Mutating a nanobody against a BON domain-containing protein

The target was a BON domain-containing protein from Actinoplanes rishiriensis: MTPFTSGSPGEPDRGFAASPTPADVDLAVHAAHCLVEALAGDTYEIAVQAQNGVVVLEGVVASDRARTFAHRVVWAVPAVRDVSNRLVVA

The starting nanobody, numbered sequentially along the chain, was: EVQLVESGGGLVQAGGSLRLSCVASGITSTMFSMAWYRQPPGNERDWVATIIGGILIYADSVKGRFTVSRDNAKNTLYLQMNSLEPEDTATYYCWDRDRQIWGQGTLVTVSS

Computed backbone of the complex, before any changes:
């Protein structure tokens, strides 16, 4: 779901003037949910951004395995066109 | 009964900083999927940032200036706002996705 649930009062899809499109926000949120499931039990802090189907991952993960897995997980999300993996292992 | 209460708003000069808090009362589990929104005077509510587990998502307009964090032991969500601009003037709300509840908001006014 976008940052608001269906049935939010007022303006559900068009409130993001000068911000990412609703589709980009939905993609980033979907990728976030997939990452949370995939990295369950790991220590991480990841910022996700999506623009025009490109998902950018920035932040810190605990291992190179987690970094690589996060990349594959996001690639599998529907509508992803590319992944820019900027995660750092700490 | 779960309630979200925002605090930390106030008047600040452009270029300044504020930290907002959103405290969940009556909650016994984590604030797993949370967001910050803001409503500028006379305008619609705009999305600011989302945290889901350890994943952070920011609106382009605030990326690099705002940081979301969460303290699960205190049931508190934070929004650190730096390099504030007059266009950041708004009532800021926290939102809990899983519980579908809003806080009552805290007003931030950025003077030029």
């Amino acid at each position: 779901m976008t940052p608001f649930t269906s049935g939010s009062p007022g303006e559900p899809d068009r409130g993001f003037a000068a911000s990412p499109t609703p589709a980009d926000v939905d993609l980033a949120v979907h990728a976030a949910h997939c990452l949370v499931e995939a990295l369950a039990g790991d220590t991480y802090e990841i910022a996700v951004q999506a623009q025009n189907g490109v998902v950018v991952l920035e932040g810190v993960v605990a291992s190179d395995r987690a970094r690589t897995f996060a990349h594959r997980v996001v690639w599998a999300v529907p509508a992803v066109r590319d992944v820019s993996n900027r995660l750092v292992v700490a | 009964e779960v309630q979200l209460v925002e605090s930390g708003g106030g008047l600040v000069q452009a270029g300044g900083s504020l930290r907002l808090s959103c405290v969940a009362s009556g909650i016994t589990s984590t604030m797993f999927s949370m967001a910050w929104y803001r409503q500028p005077p006379g305008n619609e509510r705009d999305w600011v940032a989302t945290i889901i587990g350890g994943i952070l998502i920011y609106a382009d307009s605030v990326k690099g200036r705002f940081t979301v964090s969460r303290d699960n032991a205190k049931n508190t969500l934070y929004l650190q706002m730096n390099s504030l601009e007059p266009e950041d003037t708004a009532t800021y709300y926290c939102w809990d996705r899983d519980r579908q509840i809003w806080g009552q908001g805290t007003l931030v006014t950025v003077s030029s």

All structures and binding effects described here were predicted by computation, not measured.

The first variant made the mutation L56→M in the nanobody's CDR2, and for binding to the target it was predicted to be highly beneficial. Leucine had packed against E45 and A47 on a target strand while its backbone hydrogen-bonded to that strand's I46 and V48. Methionine kept the hydrogen bonds and the E45 contact but gave up A47, and the pose shifted. Its flexible, unbranched side chain may have let the paired backbones settle more comfortably. This variant became the current lead.

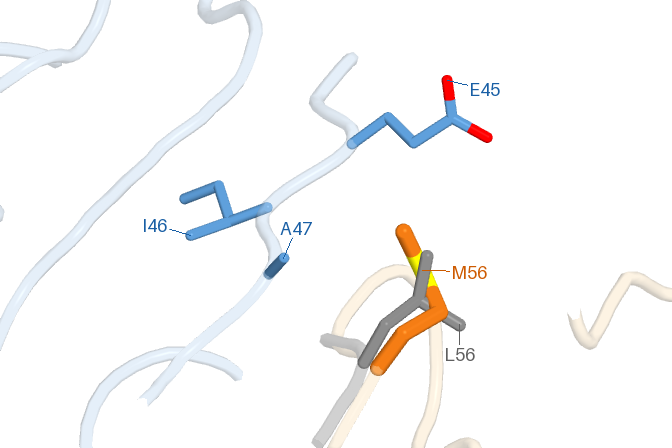
L56→M is shown beside the target's E45, I46 and A47, with the old side chain gray, the new one orange and target residues blue. Throughout, dashed lines are the polar contacts of just the one model drawn; a bond that most other predictions lack is treated as absent in the text.

It seemed from the modelling that G54→N, placed in the current lead, was inconsequential for binding. This CDR2 glycine already made a backbone hydrogen bond to the target's I46. Asparagine preserved it and added packing against Y44, in the target loop just before the strand. The extra contact brought no clear benefit, so glycine stayed.

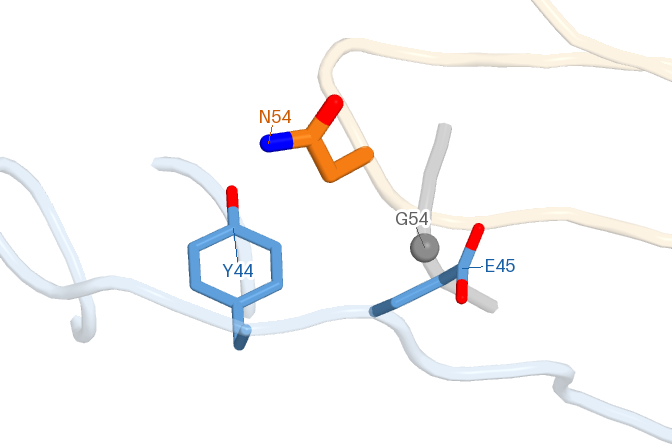
G54→N is shown with the target's Y44 and E45.

Owing to M56→W, the complex was predicted to weaken sharply. Methionine had lain against the target's E45, whereas the tryptophan variant could not be placed reliably on the target. A large, rigid ring may have been hard to accommodate so close to the backbone pairing. Methionine was retained.

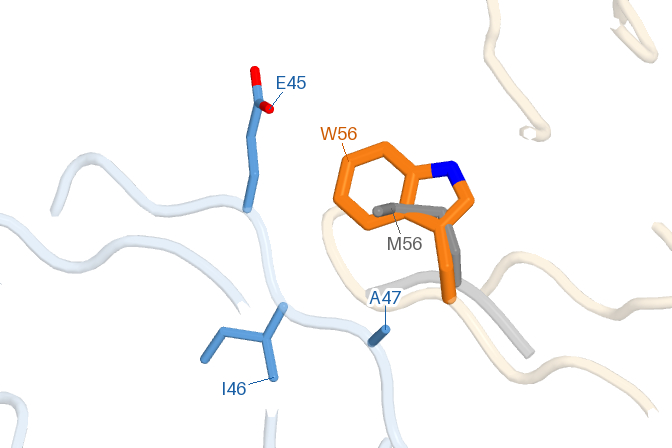
M56→W is shown with the target's E45, I46 and A47.

For predicted binding, G54→H was neutral. Like asparagine, histidine kept the backbone bond to the target's I46 and reached Y44, this time with a shift in pose. The position evidently had room for a ring, but filling that room did not displace the current lead.

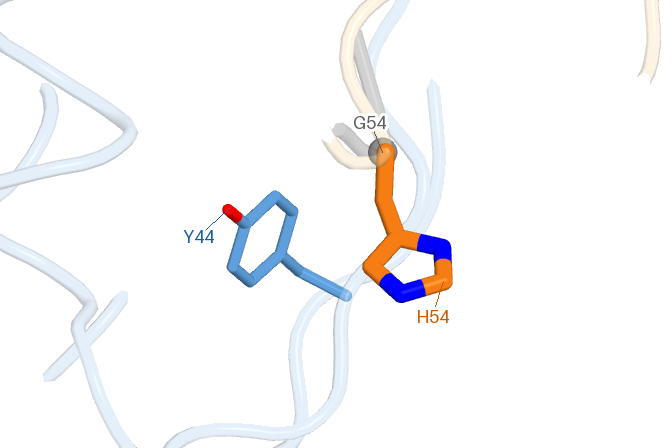
G54→H is shown next to the target's Y44.

Placed in the current lead, I57→V in CDR2 appeared unfavorable to modelled binding. Isoleucine had packed against A28 and V29 on the target's helix. Valine, one carbon shorter, only grazed those residues, A32 and V48. The binder's I55 picked up a contact with the target's V36, but that apparently did not make up for the looser hydrophobic fit, and isoleucine stayed.

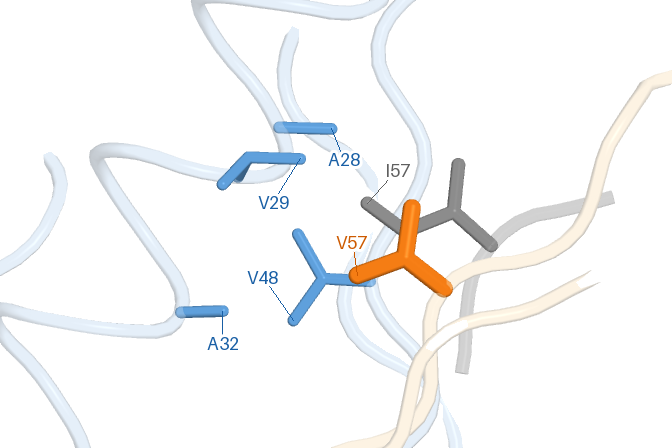
I57→V is shown among the target's A28, V29, A32 and V48.

With I57→F and the CDR3 mutation R97→S together, the computed complex weakened severely. The pair replaced the isoleucine resting on the target's A28 and V29 and removed the arginine that hydrogen-bonded to its H33. No dependable binding arrangement emerged. Phenylalanine could have crowded the helix, but the two effects could not be separated, and neither mutation was kept.

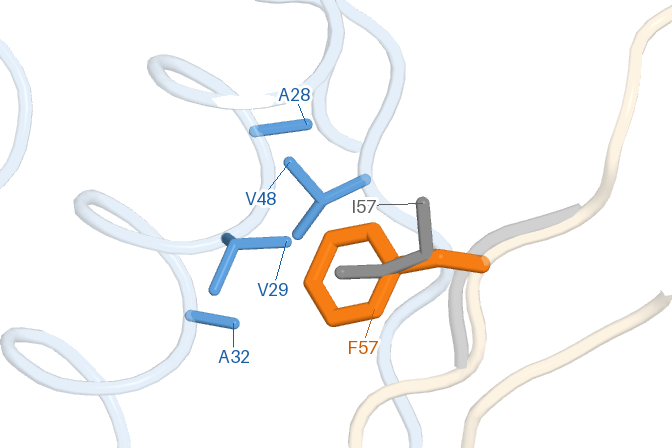
I57→F, laid onto the earlier design's pose, is shown with the target's A28, V29, A32 and V48.

For binding to the target, M56→R combined with I57→W was predicted to be very detrimental. Methionine had packed on the target's E45 and isoleucine on its helix, and without them the pose became uncertain. Arginine near a glutamate might look attractive, but any such benefit was not enough with a bulky tryptophan next door. Both were dropped, with the blame unresolved.

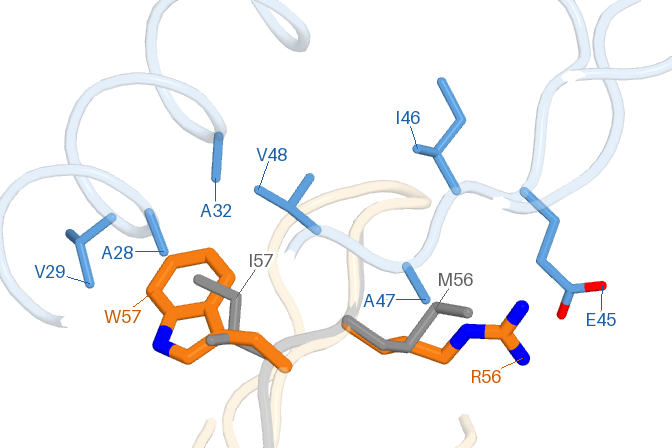
M56→R and I57→W, laid onto the earlier design's pose, are shown with the target's A28, V29, A32 and E45 through V48.

The prediction suggested that R97→K, introduced into the current lead, was favorable to binding. Arginine had hydrogen-bonded to the target's H33, while lysine, also positively charged, made no consistent contact with the target. The pose shifted too. The contacts did not explain the gain, though they showed that this hydrogen bond was dispensable. K97 was carried forward.

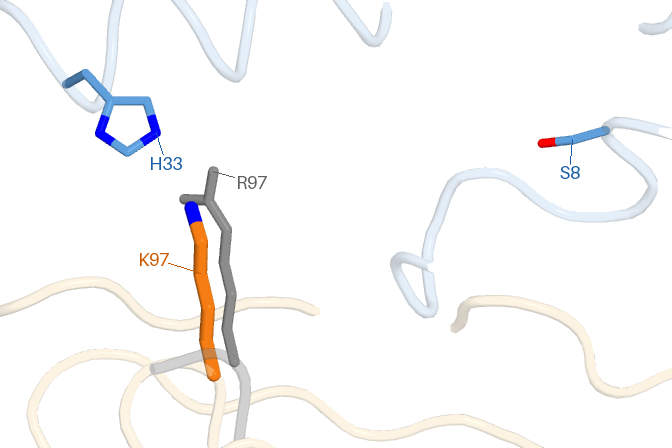
R97→K is shown with the target's S8 and H33.

Owing to G54→N and M56→T, the modelled complex weakened. Asparagine again reached the target's Y44. Threonine maintained the backbone bonds to I46 and V48 but lost the packing that methionine made against the target's E45 and I46 in the current lead, and the pose moved. Since G54→N alone had been neutral in an earlier background, the short, branched threonine was the likelier cause. The pair was not adopted.

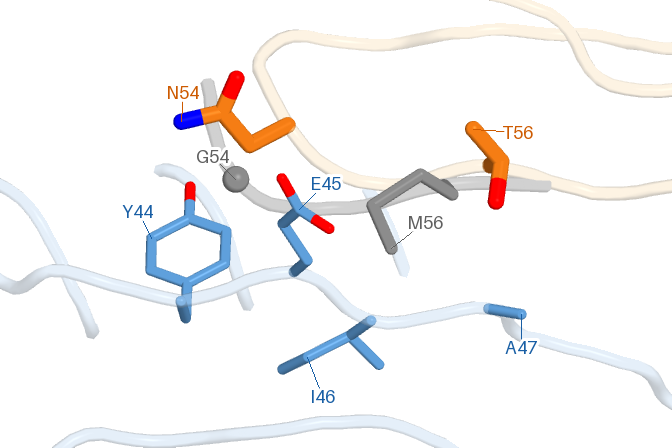
G54→N and M56→T are shown with the target's Y44, E45, I46 and A47.

For predicted binding, the CDR2 pair G53→V and G54→N was beneficial. G53 had made no lasting target contact, whereas valine packed against V36 on the target's helix. Asparagine added its usual Y44 contact and kept the backbone bond to the target's I46, with a shift in pose. The new hydrophobic contact was a plausible source of the gain, although valine was not tested alone. Both mutations entered the current lead.

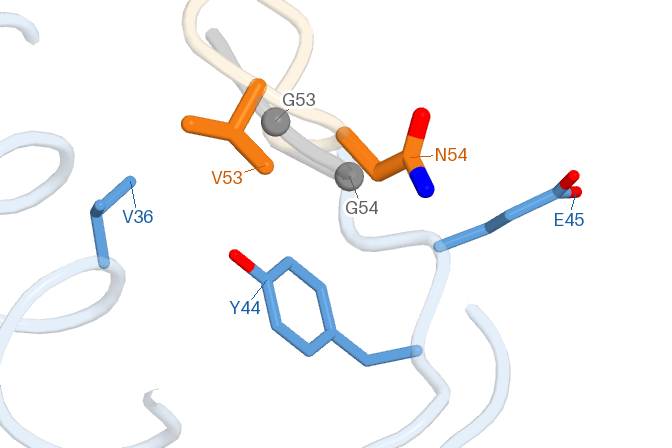
G53→V and G54→N are shown with the target's V36, Y44 and E45.

It seemed that Y58→I, placed in the CDR2 of the current lead, was unfavorable to computed binding. Tyrosine had only brushed the target's A47, and isoleucine made similarly faint contact with V48 as the pose shifted. Such marginal contacts did little to explain the loss. The aromatic ring may have helped support the nanobody's own structure, and it was retained.

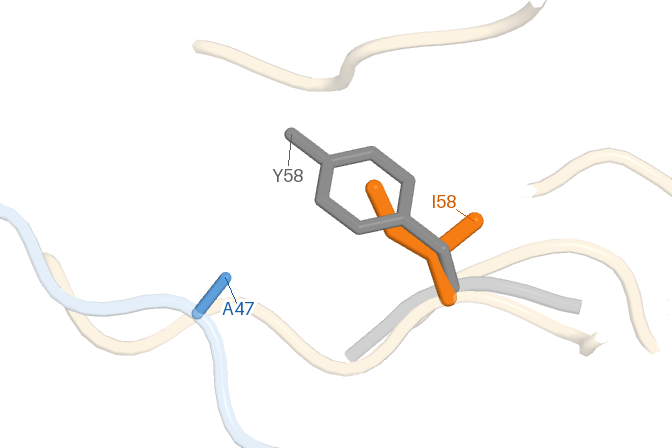
Y58→I is shown near the target's A47.

With N54→V, the complex was expected to weaken greatly. Asparagine had packed on the target's Y44 and bonded to I46 through its backbone, but valine left no trustworthy pose. Losing Y44 packing would be a poor explanation, because glycine had managed without it. More likely, a side chain branched right beside the backbone disfavored a loop shape that glycine, asparagine and histidine could all adopt. The mutation was discarded.

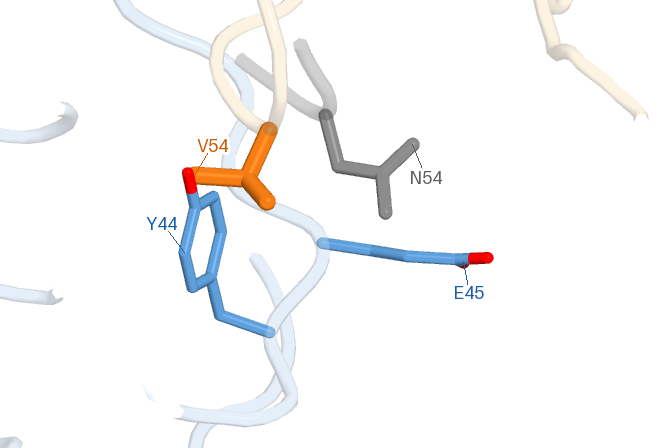
N54→V, laid onto the earlier design's pose, is shown with the target's Y44 and E45.

For binding to the target, V53→G together with M56→I was predicted to be strongly detrimental. The pair removed the valine touching the target's V36 and replaced the methionine lying along E45 and I46, and no convincing complex resulted. Earlier designs had docked with G53, which cast suspicion on isoleucine, branched near the backbone like threonine. Both mutations may have contributed, and neither was kept.

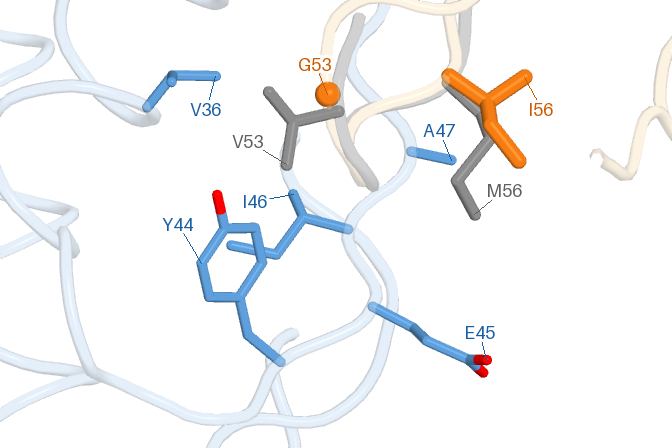
V53→G and M56→I are shown with the target's V36 and Y44 through A47.

In the modelling, V53→F and N54→V, added to the current lead, appeared highly unfavorable to binding. The old side chains had touched the target's V36 and Y44, respectively, but the new ones could not be positioned with confidence. N54→V had already had this effect alone, so little could be learned about phenylalanine at 53. The current lead stood.

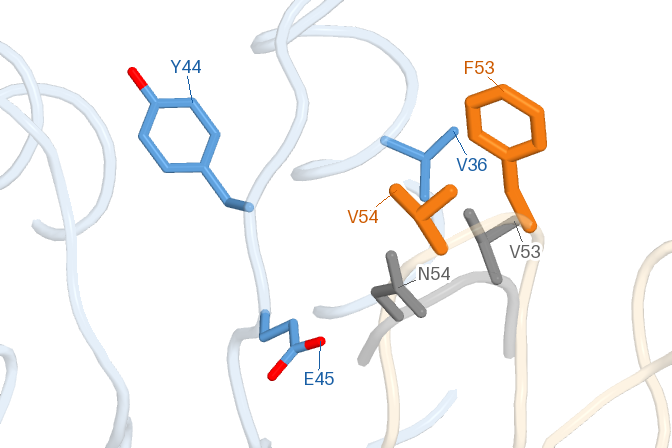
V53→F and N54→V are shown with the target's V36, Y44 and E45.

Owing to N54→Q and K97→N, the predicted complex strengthened. Glutamine made the same Y44 packing and I46 backbone bond with the target as asparagine had, and neither lysine nor asparagine at 97 held a stable target contact. The contacts therefore left the gain unexplained. Glutamine's longer reach or the removal of a positive charge could have mattered, but neither was isolated. Both mutations were carried forward.

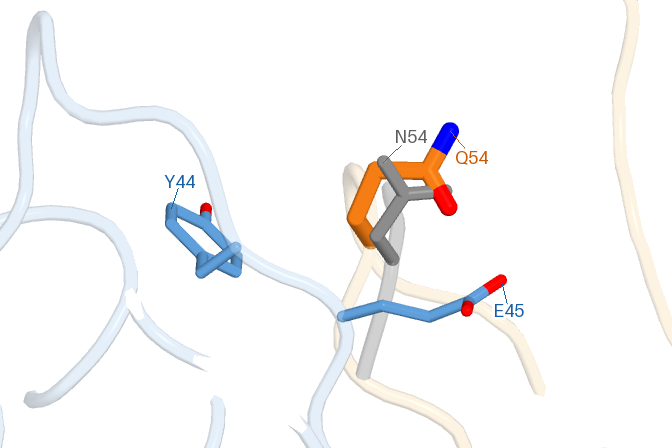
N54→Q is shown with the target's Y44 and E45.

For modelled binding, I55→V in CDR2 was neutral. Isoleucine had sat between the target's helix and strand, touching A32, L35, Y44, I46 and V48. Valine exchanged L35 for V36 and kept the rest. The binder's I52 gained contact with the target's V36 and its I57 with A32, while its M56 lost E45. This repacking may have offset the smaller side chain, and the current lead kept isoleucine.

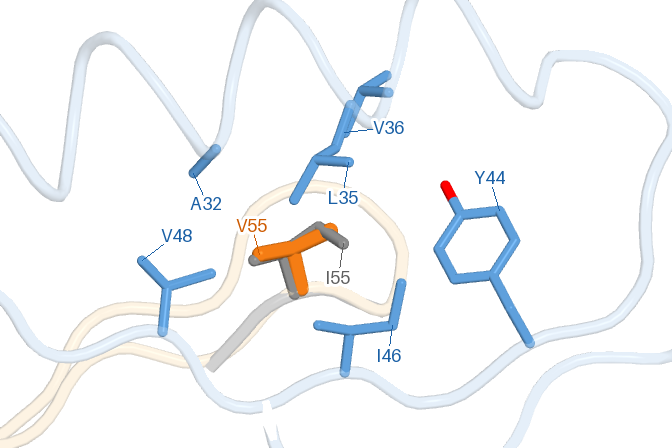
I55→V is shown among the target's A32, L35, V36, Y44, I46 and V48.

It seemed that F32→V in CDR1 and I52→V in CDR2, placed together in the current lead, were very unfavorable to predicted binding. F32 had packed on the target's V36, and its replacement no longer made steady contact. At 52, isoleucine had touched the target's H33, while valine touched A32, H33 and V36. The pose shifted, bringing the binder's I57 against the target's V48 and letting framework D60 hydrogen-bond to the target's Q49. Those additions did not rescue the variant. Losing the aromatic ring may have been costly, but the mutations were not separated, and both were left out.

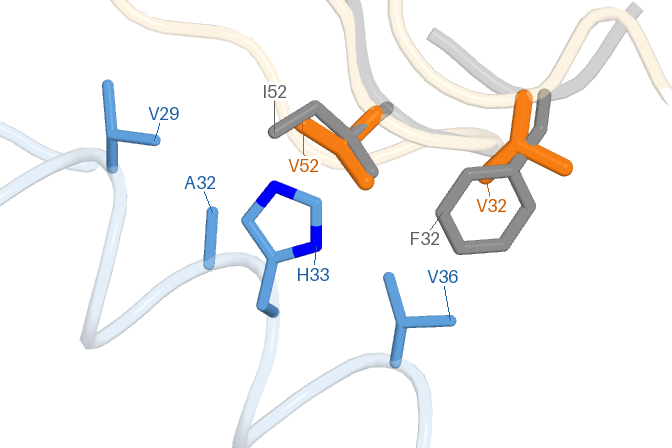
F32→V and I52→V are shown with the target's V29, A32, H33 and V36.

The best design overall carried G53→V, G54→Q, L56→M and R97→N. It had a confidently modelled interface and was predicted to bind far better than the starting nanobody: EVQLVESGGGLVQAGGSLRLSCVASGITSTMFSMAWYRQPPGNERDWVATIIVQIMIYADSVKGRFTVSRDNAKNTLYLQMNSLEPEDTATYYCWDNDRQIWGQGTLVTVSS

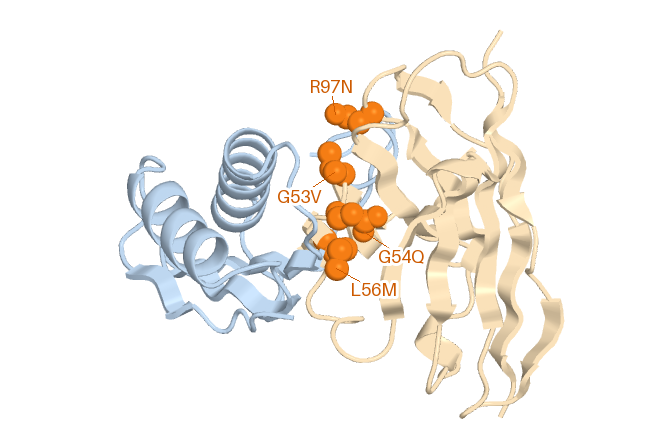
The whole final complex is shown with the target pale blue, the binder pale orange and side chains that differ from the start as orange spheres.

The predictions favored a binder whose CDR2 paired with the target's strand, through backbone hydrogen bonds from position 54 to I46 and from 56 to I46 and V48, while covering the neighboring helix with hydrophobic side chains. Isoleucine or valine at 55 suited the space between helix and strand, and isoleucine at 57 was preferred over valine against the target's A28 and V29. The best design also set F32 and V53 against the target's V36 and I52 against its H33. Elsewhere, the binder's D60, K63 and W95 touched the target's P20, Q49 and P3, respectively, but were never varied.

Along the strand, the predictions favored flexible methionine at binder position 56 and accepted glycine, asparagine, histidine or glutamine at 54. Tyrosine was preferred to isoleucine at 58, and position 97 needed no hydrogen bond to the target's H33. They argued against valine at 54, tryptophan at 56 and shrinking 32 and 52 together. Threonine, isoleucine or arginine at 56 and aromatic rings at 57 also looked risky, though these appeared only in paired mutations.